Client: The surface this binder covers is an exposed strand edge and the neighbouring loops of a TonB-dependent receptor-like beta-barrel domain-containing protein from Acidobacteriota.

The target sequence is: MPFGRNRKVVNSGALSYIVGGFKTSGVYTFASGRPFTVSSGGSIASTLDVFGAVAATPNRIGTPTIVGNVDCWYYVAKNSSCAALQPNLTDAYQLQNPGFLGNVGRNTLRGPHTNVLDFALMRDFPIGESLGMQFRWEVFNLTNTVQFGQPSNNFSSSSAGKITSLAGDPRVMQFALRLAF

The starting minibinder, 63 residues long, is: GEIEFHAIQEDRPLYDPDAPHPSHRLSQVNTLDIRIFIDGQLIIRYIRIIDEDGEVTEELELN

A model of the two together, with the target as the first chain:
């Protein structure tokens, strides 16, 4: 019986138009938040898997809350930013019995969504018989959207729920001018 | 013959885990990278970096 699944929702499309001798194109990429598994830290090796280790998982004792803040993506009382942002919440997780896996499922929470728009503009300029010029402007991440990485999944850490990394690049603009003769 | 001019500009969001929110902590570290090619050979490269304090670093490479 499958208890969890990796869901990949990546939608991207390319759109190109020719307007007044200018060529334009765009790529829009949307990705739903990547799933992740809450862990309790460490691994369970010798009793469950002789050739490998599995990440230790906690027990779920309540309904997890997505706070959606980069300092507290999901509520964990040990994370002081979570406690400050949501002082009336309580933990949804509790340490499992030593040597056992807890009852939390795989991939039950999701990280932040991403939205990226890329854009390009180009045009050829014939200049007389012997000189050609090409202009190109390319913008990656036109809206300069921050592409957040995954939140820390170790619920027993004071850093649990923090996002401290980026998953992608900021806006990059490229201009090109080519002369051929 | 062929002459190409390329300019690349990168905005860099800065993330500081000790700041309250990344969007409030983002400052523009501006990188400008200009390259000039003649017949496919890079002959000039100019790099300018403006850090979050407004300090400028510049490098020029001639080949």
């Amino acid at each position: 019986m499958p208890f969890g699944r990796n869901r990949k929702v990546v939608n991207s499309g390319a759109l190109s138009y020719i307007v007044g001798g200018f060529k334009t194109s765009g790529v829009y990429t949307f990705a739903s938040g990547r799933p992740f598994t809450v862990s309790s830290g460490g691994s369970i090796a010798s009793t469950l898997d002789v050739f490998g280790a599995v990440a230790a998982t906690p027990n779920r004792i309540g309904t997890p809350t997505i706070v959606g803040n980069v300092d507290c993506w999901y509520y964990v009382a040990k994370n002081s930013s979570c406690a400050a942002l949501q002082p009336n919440l309580t933990d949804a997780y509790q340490l499992q019995n030593p040597g056992f896996l807890g009852n939390v499922g795989r991939n039950t929470l999701r990280g932040p969504h991403t939205n990226v728009l890329d854009f390009a503009l180009m045009r050829d300029f014939p200049i007389g018989e012997s000189l050609g010029m090409q202009f190109r402007w390319e913008v990656f991440n036109l809206t300069n959207t921050v592409q957040f990485g995954q939140p820390s999944n170790n619920f027993s850490s004071s850093s649990a729920g923090k996002i401290t990394s980026l998953a992608g690049d900021p806006r990059v603009m490229q201009f090109a001018l080519r002369l051929a003769f | 013959g062929e002459i190409e001019f390329h300019a690349i500009q990168e905005d860099r969001p800065l993330y500081d885990p000790d700041a309250p929110h990344p969007s409030h902590r983002l400052s523009q570290v501006n990188t400008l990278d200009i390259r000039i090619f003649i017949d496919g050979q890079l002959i000039i490269r100019y790099i300018r970096i403006i850090d979050e304090d407004g300090e400028v670093t510049e490098e020029l490479e001639l080949n």

How do they meet?

Consultant: Every structure and outcome here is a computed prediction, with no laboratory measurement behind it. The binder's first strand pairs with target residues Arg171 to Phe181 through backbone hydrogen bonds from its residues 1, 3, 5, 7, 9 and 11. Each round is compared with the current lead, initially the starting design.

Client: Binder Glu59, in the fourth strand, has no lasting contact with the target. Is E59R good or bad for binding?

Consultant: Neither, by prediction. Arg59 also stays clear of the target, so the charge reversal has no evident partner there. The lead stands.

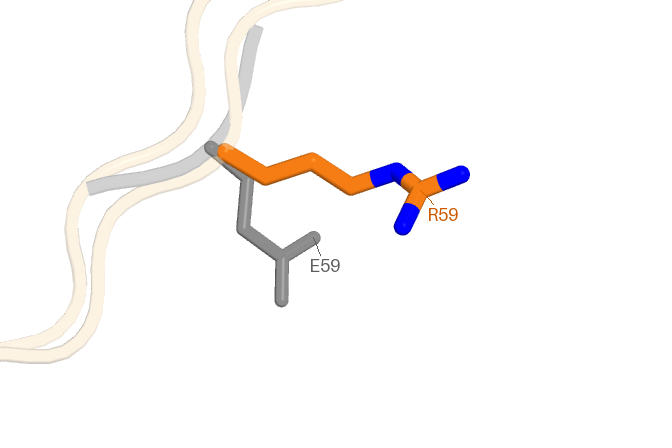
E59R, with no target residue near enough to draw; close-ups show old side chains in gray, new ones in orange and target residues in blue. Dashes in these pictures mark polar contacts in a single prediction; only those that persist from model to model count as bonds in the text.

Client: Binder Gly1 makes a backbone hydrogen bond to target Phe181. Could G1L weaken the interaction?

Consultant: Unlikely; predicted strength is similar. Leu1 keeps the bond and rests against Phe181, while binder Ile3 loses that ring. The binder repositions, bringing its His21 to target Val70 and its His24 to target Asn144. The gains and loss may offset each other, and Gly1 stays.

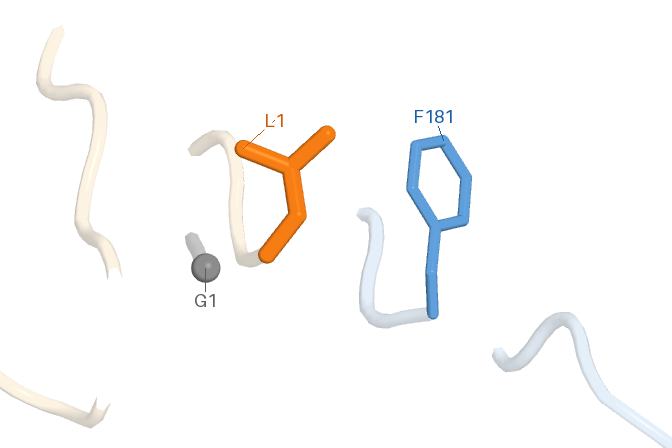
G1L beside target Phe181.

Client: Binder Ile3 bonds to the backbone of target Leu179 and touches Phe181, while binder Glu10 lies against target Val172. Is binding diminished in I3V+E10A?

Consultant: No, it is predicted to be undiminished. Val3 retains the backbone bond but loses Phe181, and Ala10 only grazes Arg171 and Val172. Intact strand pairing may be why smaller side chains suffice. Neither replacement is kept.

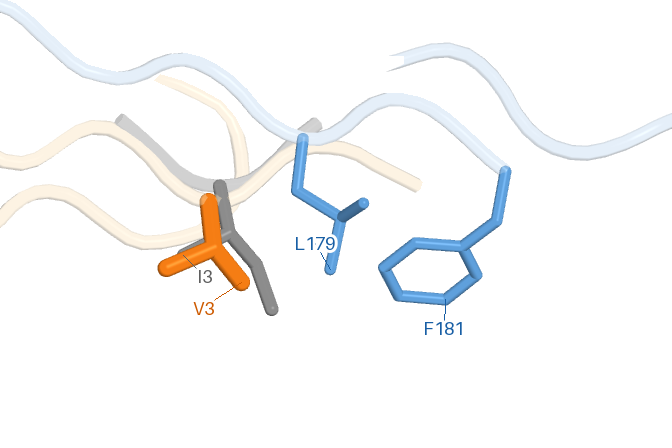
I3V with target Leu179 and Phe181.

Client: Binder Asp11 has a backbone bond and a salt bridge to target Arg171. Is D11L a good idea or a bad one?

Consultant: Neither, really; modelled binding holds steady. Leu11 gives up the salt bridge but keeps the backbone bond, and binder Arg12 settles against target Pro170. The charge pair seems dispensable here, though Asp11 stays.

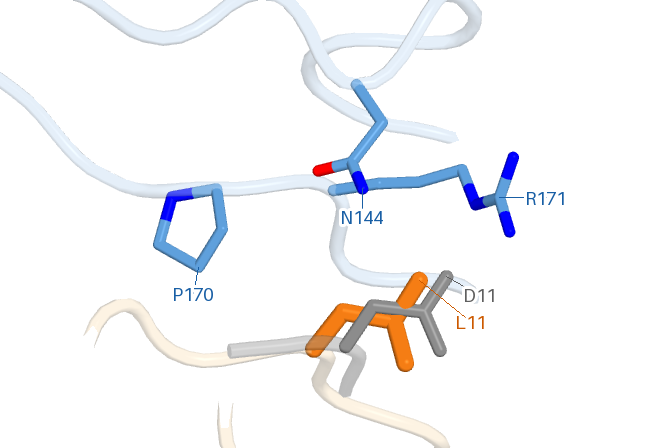
D11L among target Asn144, Pro170 and Arg171.

Client: Binder Arg12 just brushes target Pro170. Would you expect R12M to destabilise the complex?

Consultant: No, predicted stability is about the same. Met12 only skims target Asn144, so one marginal contact replaces another. The lead is unchanged.

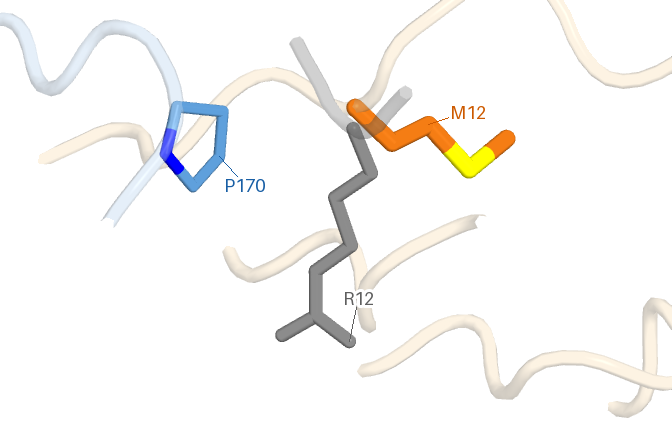
R12M near target Pro170.

Client: Binder Glu2 forms a salt bridge with target Arg178. Binder Tyr15 lies against target Ile163 and Thr164 and hydrogen-bonds to the Ile163 backbone. Good or bad for binding: E2Q+Y15V?

Consultant: Neither good nor bad in the prediction. Gln2 still hydrogen-bonds to Arg178, plausibly standing in for glutamate. Val15 leaves the tyrosine's partners and hardly reaches target Val146, and the contacts do not explain why that is tolerated. Neither replacement carries forward.

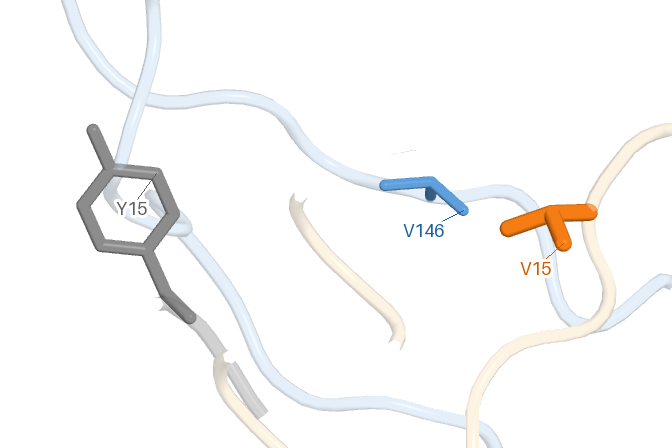
Y15V near target Val146, with the old binder overlaid on the new pose.

Client: Binder Ile8 sits against target Gln174. Could I8T weaken the interaction?

Consultant: Unlikely; it is predicted to strengthen it. Thr8 holds the same contact, and binder Gln9 now leans on target Met173. Threonine keeps the branched shape that favors strands and may suit a polar glutamine neighbour better. This becomes the current lead.

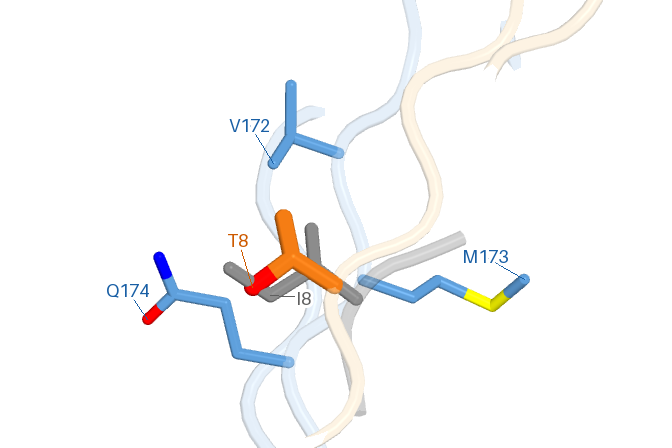
I8T alongside target Val172, Met173 and Gln174.

Client: Binder Glu59 is still away from the target in this lead. Is binding diminished by E59R now?

Consultant: Yes, predicted binding is greatly diminished. Arg59 again finds no target partner. Binder Phe5 gains contact with target Leu177 and binder Tyr15 loses target Val70, which hardly explains so large a fall. A replacement tolerated in one background need not be tolerated in another. Glu59 stays.

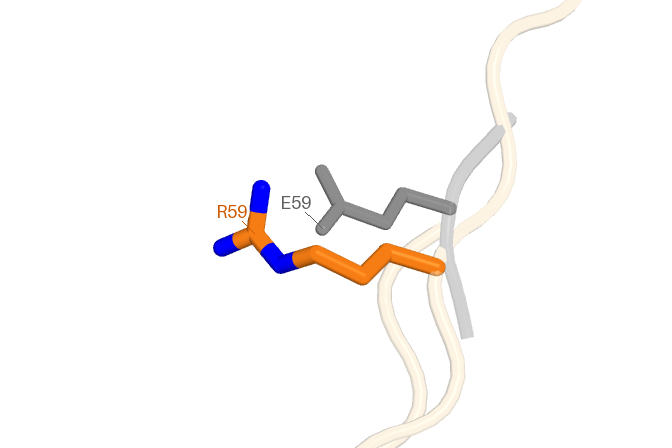
E59R, with the old binder overlaid on the new pose and no target residue within drawing range.

Client: Binder Pro13 now touches target Leu166, and Asp53, in a binder loop, makes no regular target contact. Good idea or bad idea: P13H+D53N?

Consultant: Good idea; computed affinity rises. His13 hydrogen-bonds to target Asn144 and lies against it and Val146, while Asn53 stays off the interface. Binder Arg12 meets Pro170, Leu26 meets Val146, and Gln28 bonds to Asn144, though Tyr15 loses Val70. Histidine's polar ring plausibly suits this mixed polar and greasy patch, but the replacements are not tested separately. Both enter the current lead.

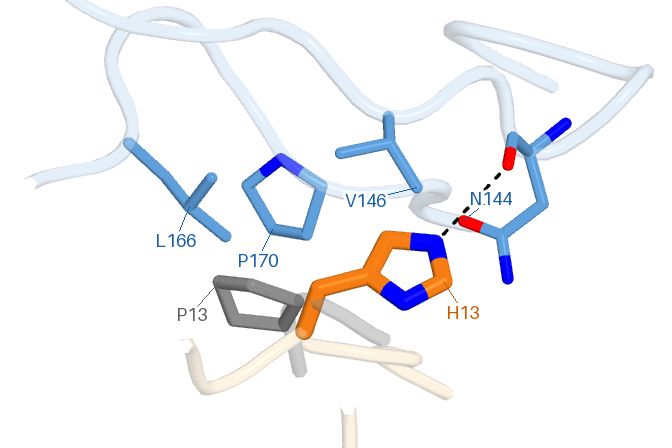
P13H among target Asn144, Val146, Leu166 and Pro170.

Client: Binder Leu14 makes only glancing contact with target Leu166. Would you expect L14P to destabilise the complex?

Consultant: Yes, it is predicted to be less stable. Pro14 takes up Asn144 and Val146, while binder His13 leaves Asn144 for target Leu166, Asp169 and Pro170, and binder Arg12 loses Pro170. Proline's restricted backbone may disturb its neighbours. Leu14 stays.

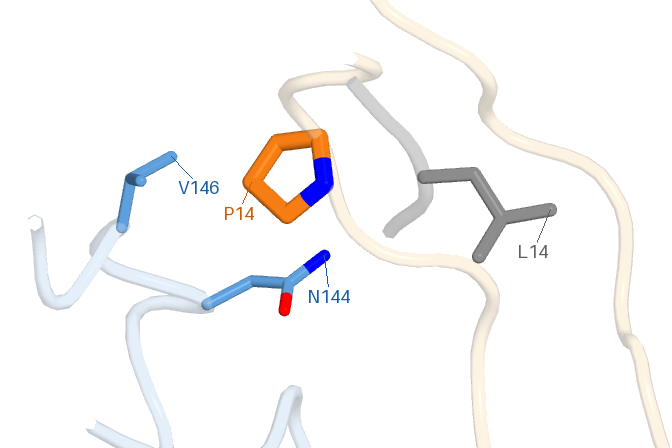
L14P with target Asn144 and Val146, the old binder overlaid on the new pose.

Client: Leu26, in the binder's second strand, rests on target Val146. Good or bad for binding: L26H?

Consultant: Bad, with a large predicted loss. His26 holds no target contact, binder His13 slides from Asn144 toward Leu166 and Pro170, and binder Glu10 and Arg12 lose Pro170. A polar ring is probably a poor substitute for leucine against a hydrophobic valine. The lead stands.

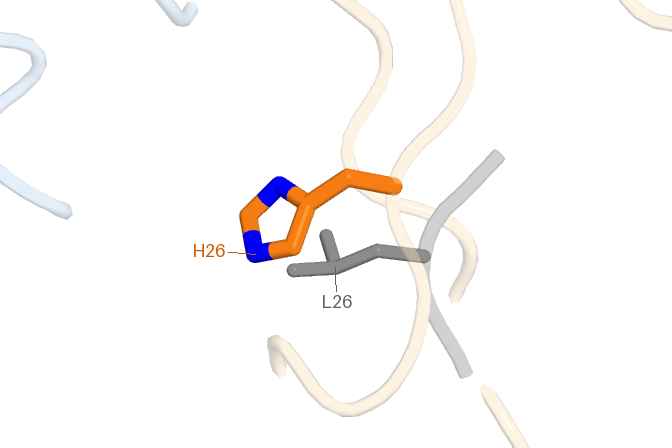
L26H, with the old binder overlaid on the new pose and no target residue close enough to show.

Client: Binder His13 engages target Asn144 and Val146. Binder Tyr15 touches target Phe148, Thr164, Ser165 and Leu166 and bonds to the Ile163 backbone. Could H13P+Y15F weaken the interaction?

Consultant: Yes, the prediction is far weaker. Pro13 touches only Pro170, and binder Gln28 also loses its bond to Asn144. Phe15 stays on the loop from Ile163 to Leu166 and reaches Val70, but loses Phe148 and has no hydroxyl to bond with. Leaving Asn144 and Val146 may matter, though the blame cannot be divided. Both replacements are dropped.

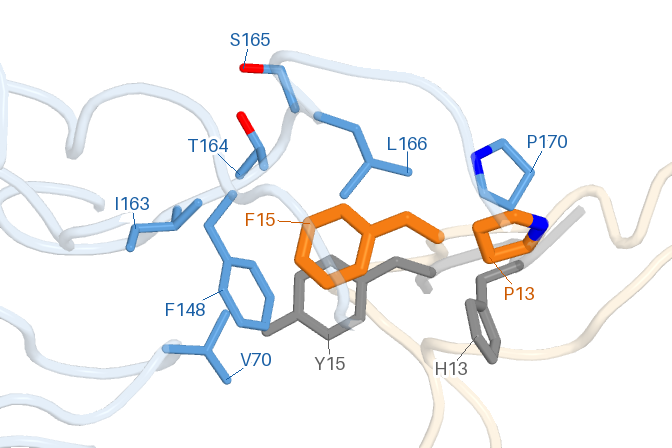
H13P+Y15F with target Val70, Phe148, Ile163 to Leu166, and Pro170.

Client: Binder Glu2 forms a salt bridge with target Arg178, and Arg25, in a binder loop, forms one with target Asp71. Is binding diminished in E2W+R25Q?

Consultant: Yes, sharply so in the prediction. Trp2 lies over Arg178 and Ala180, and Gln25 loses hold of the target. Binder Glu4 picks up a bridge to Arg178, but His13 and Tyr15 lose their hydrogen bonds to the target. Removing both original charge pairs may loosen the fit, though neither replacement is isolated. Neither is kept.

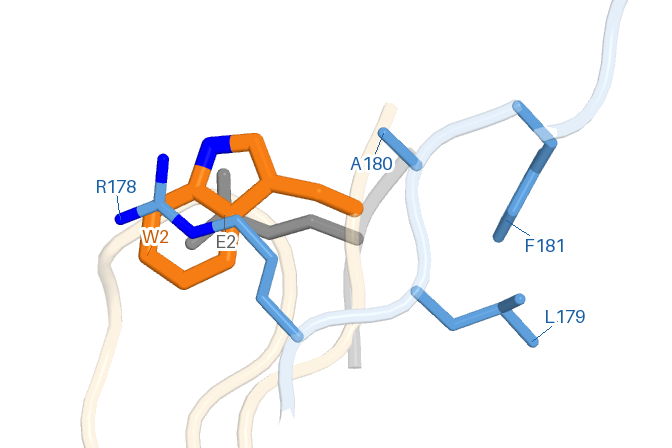
E2W beside target Arg178, Leu179, Ala180 and Phe181.

Client: Back to binder Leu14, which only grazes target Leu166. Is L14A a good idea or a bad one?

Consultant: Bad idea; predicted binding drops. Ala14 just skims Asn144. Binder His13 loses its snug fit against that residue, Arg12 loses Pro170, and binder Glu10 approaches the like-charged target Asp169. Since proline and alanine both unsettle the neighbours, leucine may help hold this segment in shape. It stays.

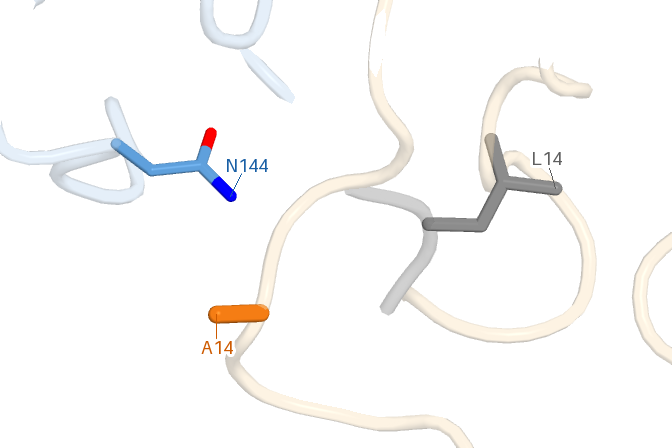
L14A near target Asn144, with the old binder overlaid on the new pose.

Client: Binder Phe5 touches target Phe175 and bonds to the backbone of Leu177. Would you expect F5M to destabilise the complex?

Consultant: No, computed stability is much the same. Met5 keeps the backbone bond without the Phe175 contact, and binder Glu4 gains a salt bridge to Arg178. The aromatic ring appears optional, but the lead keeps it.

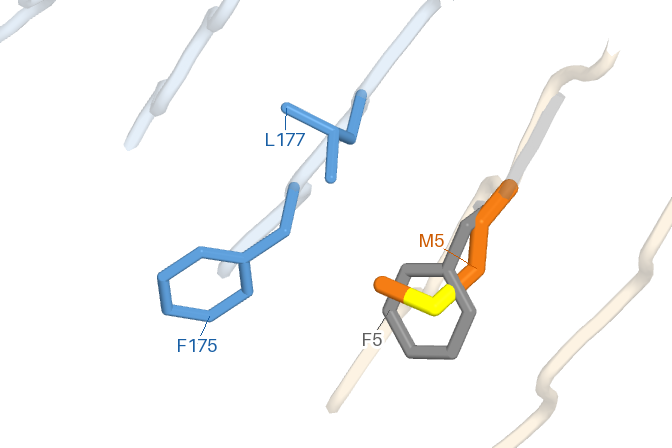
F5M with target Phe175 and Leu177.

Client: Ile44, in the binder's third strand, has no persistent target contact. Good or bad for binding: I44R?

Consultant: Good, according to the prediction. Arg44 does not engage the target either. Binder Tyr15 even loses its Ile163 bond and Ser165 contact, and Gln28 its bond to Asn144. The contacts do not explain the gain, which might arise within the binder itself. This becomes the current lead.

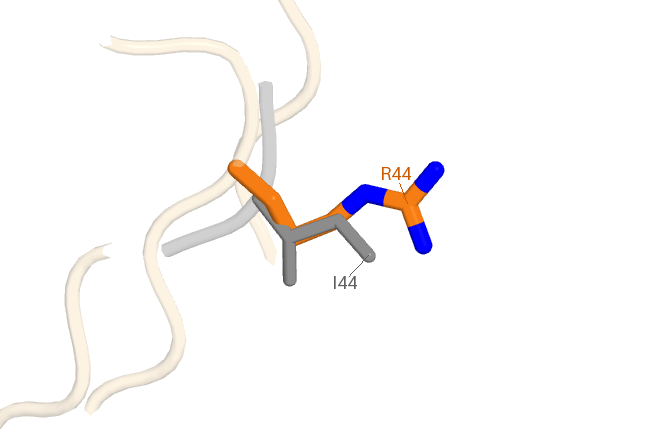
I44R, with no target residue near enough to appear.

Client: Binder Ala7 bonds to the backbone of target Phe175 and touches that residue. Binder Asp11 does likewise with target Arg171, adding a salt bridge. Could A7T+D11M weaken the interaction?

Consultant: Yes, it is predicted to weaken it. Both backbone bonds survive, but Thr7 loses the close fit to Phe175, and Met11 lies against Arg171 without a charge pair. A new bridge from binder Glu4 to target Arg136 does not rescue it. D11L was tolerated earlier, so the lost charge cannot simply be blamed. Both replacements are dropped.

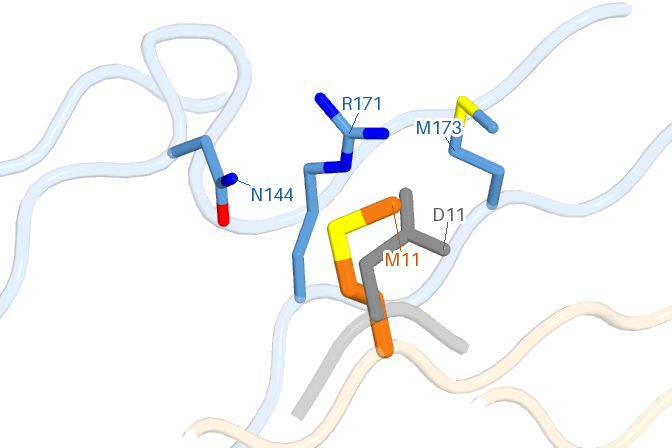
D11M with target Asn144, Arg171 and Met173.

Client: Which design comes out best overall?

Consultant: The one carrying I8T+P13H+I44R+D53N, predicted to bind far better than the start, with a confidently modelled interface.

Its sequence is: GEIEFHATQEDRHLYDPDAPHPSHRLSQVNTLDIRIFIDGQLIRRYIRIIDENGEVTEELELN

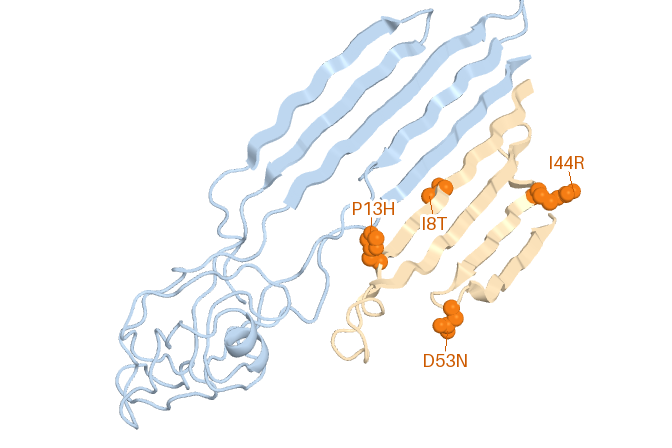
The final complex, with the target pale blue, the binder pale orange and side chains that differ from the start as orange spheres.

Client: So what does this target want from a binder?

Consultant: The predictions favor a strand paired along target Arg171 to Phe181 through the backbone of binder positions 1 to 11. Several side chains there can vary, while threonine is preferred to isoleucine at 8, beside target Gln174. The best design also pairs binder Glu2 and Asp11 with target Arg178 and Arg171, and binder Arg25 with target Asp71, although the first two charges could be removed in the starting design.

At the target's loops, the predictions favor histidine at binder position 13 against Asn144 and Val146, hydrophobic leucine at 26 against Val146, and leucine at 14, apparently as support. Binder Tyr15 covers Phe148, Thr164 and Leu166, though its hydrogen bond seems expendable. Away from the interface, Arg44 is favored for reasons that remain unclear.

The predictions argue against proline or alanine at 14, histidine at 26 and, once Thr8 is present, arginine at 59. They also disfavor H13P+Y15F, E2W+R25Q and A7T+D11M, each judged only as a pair.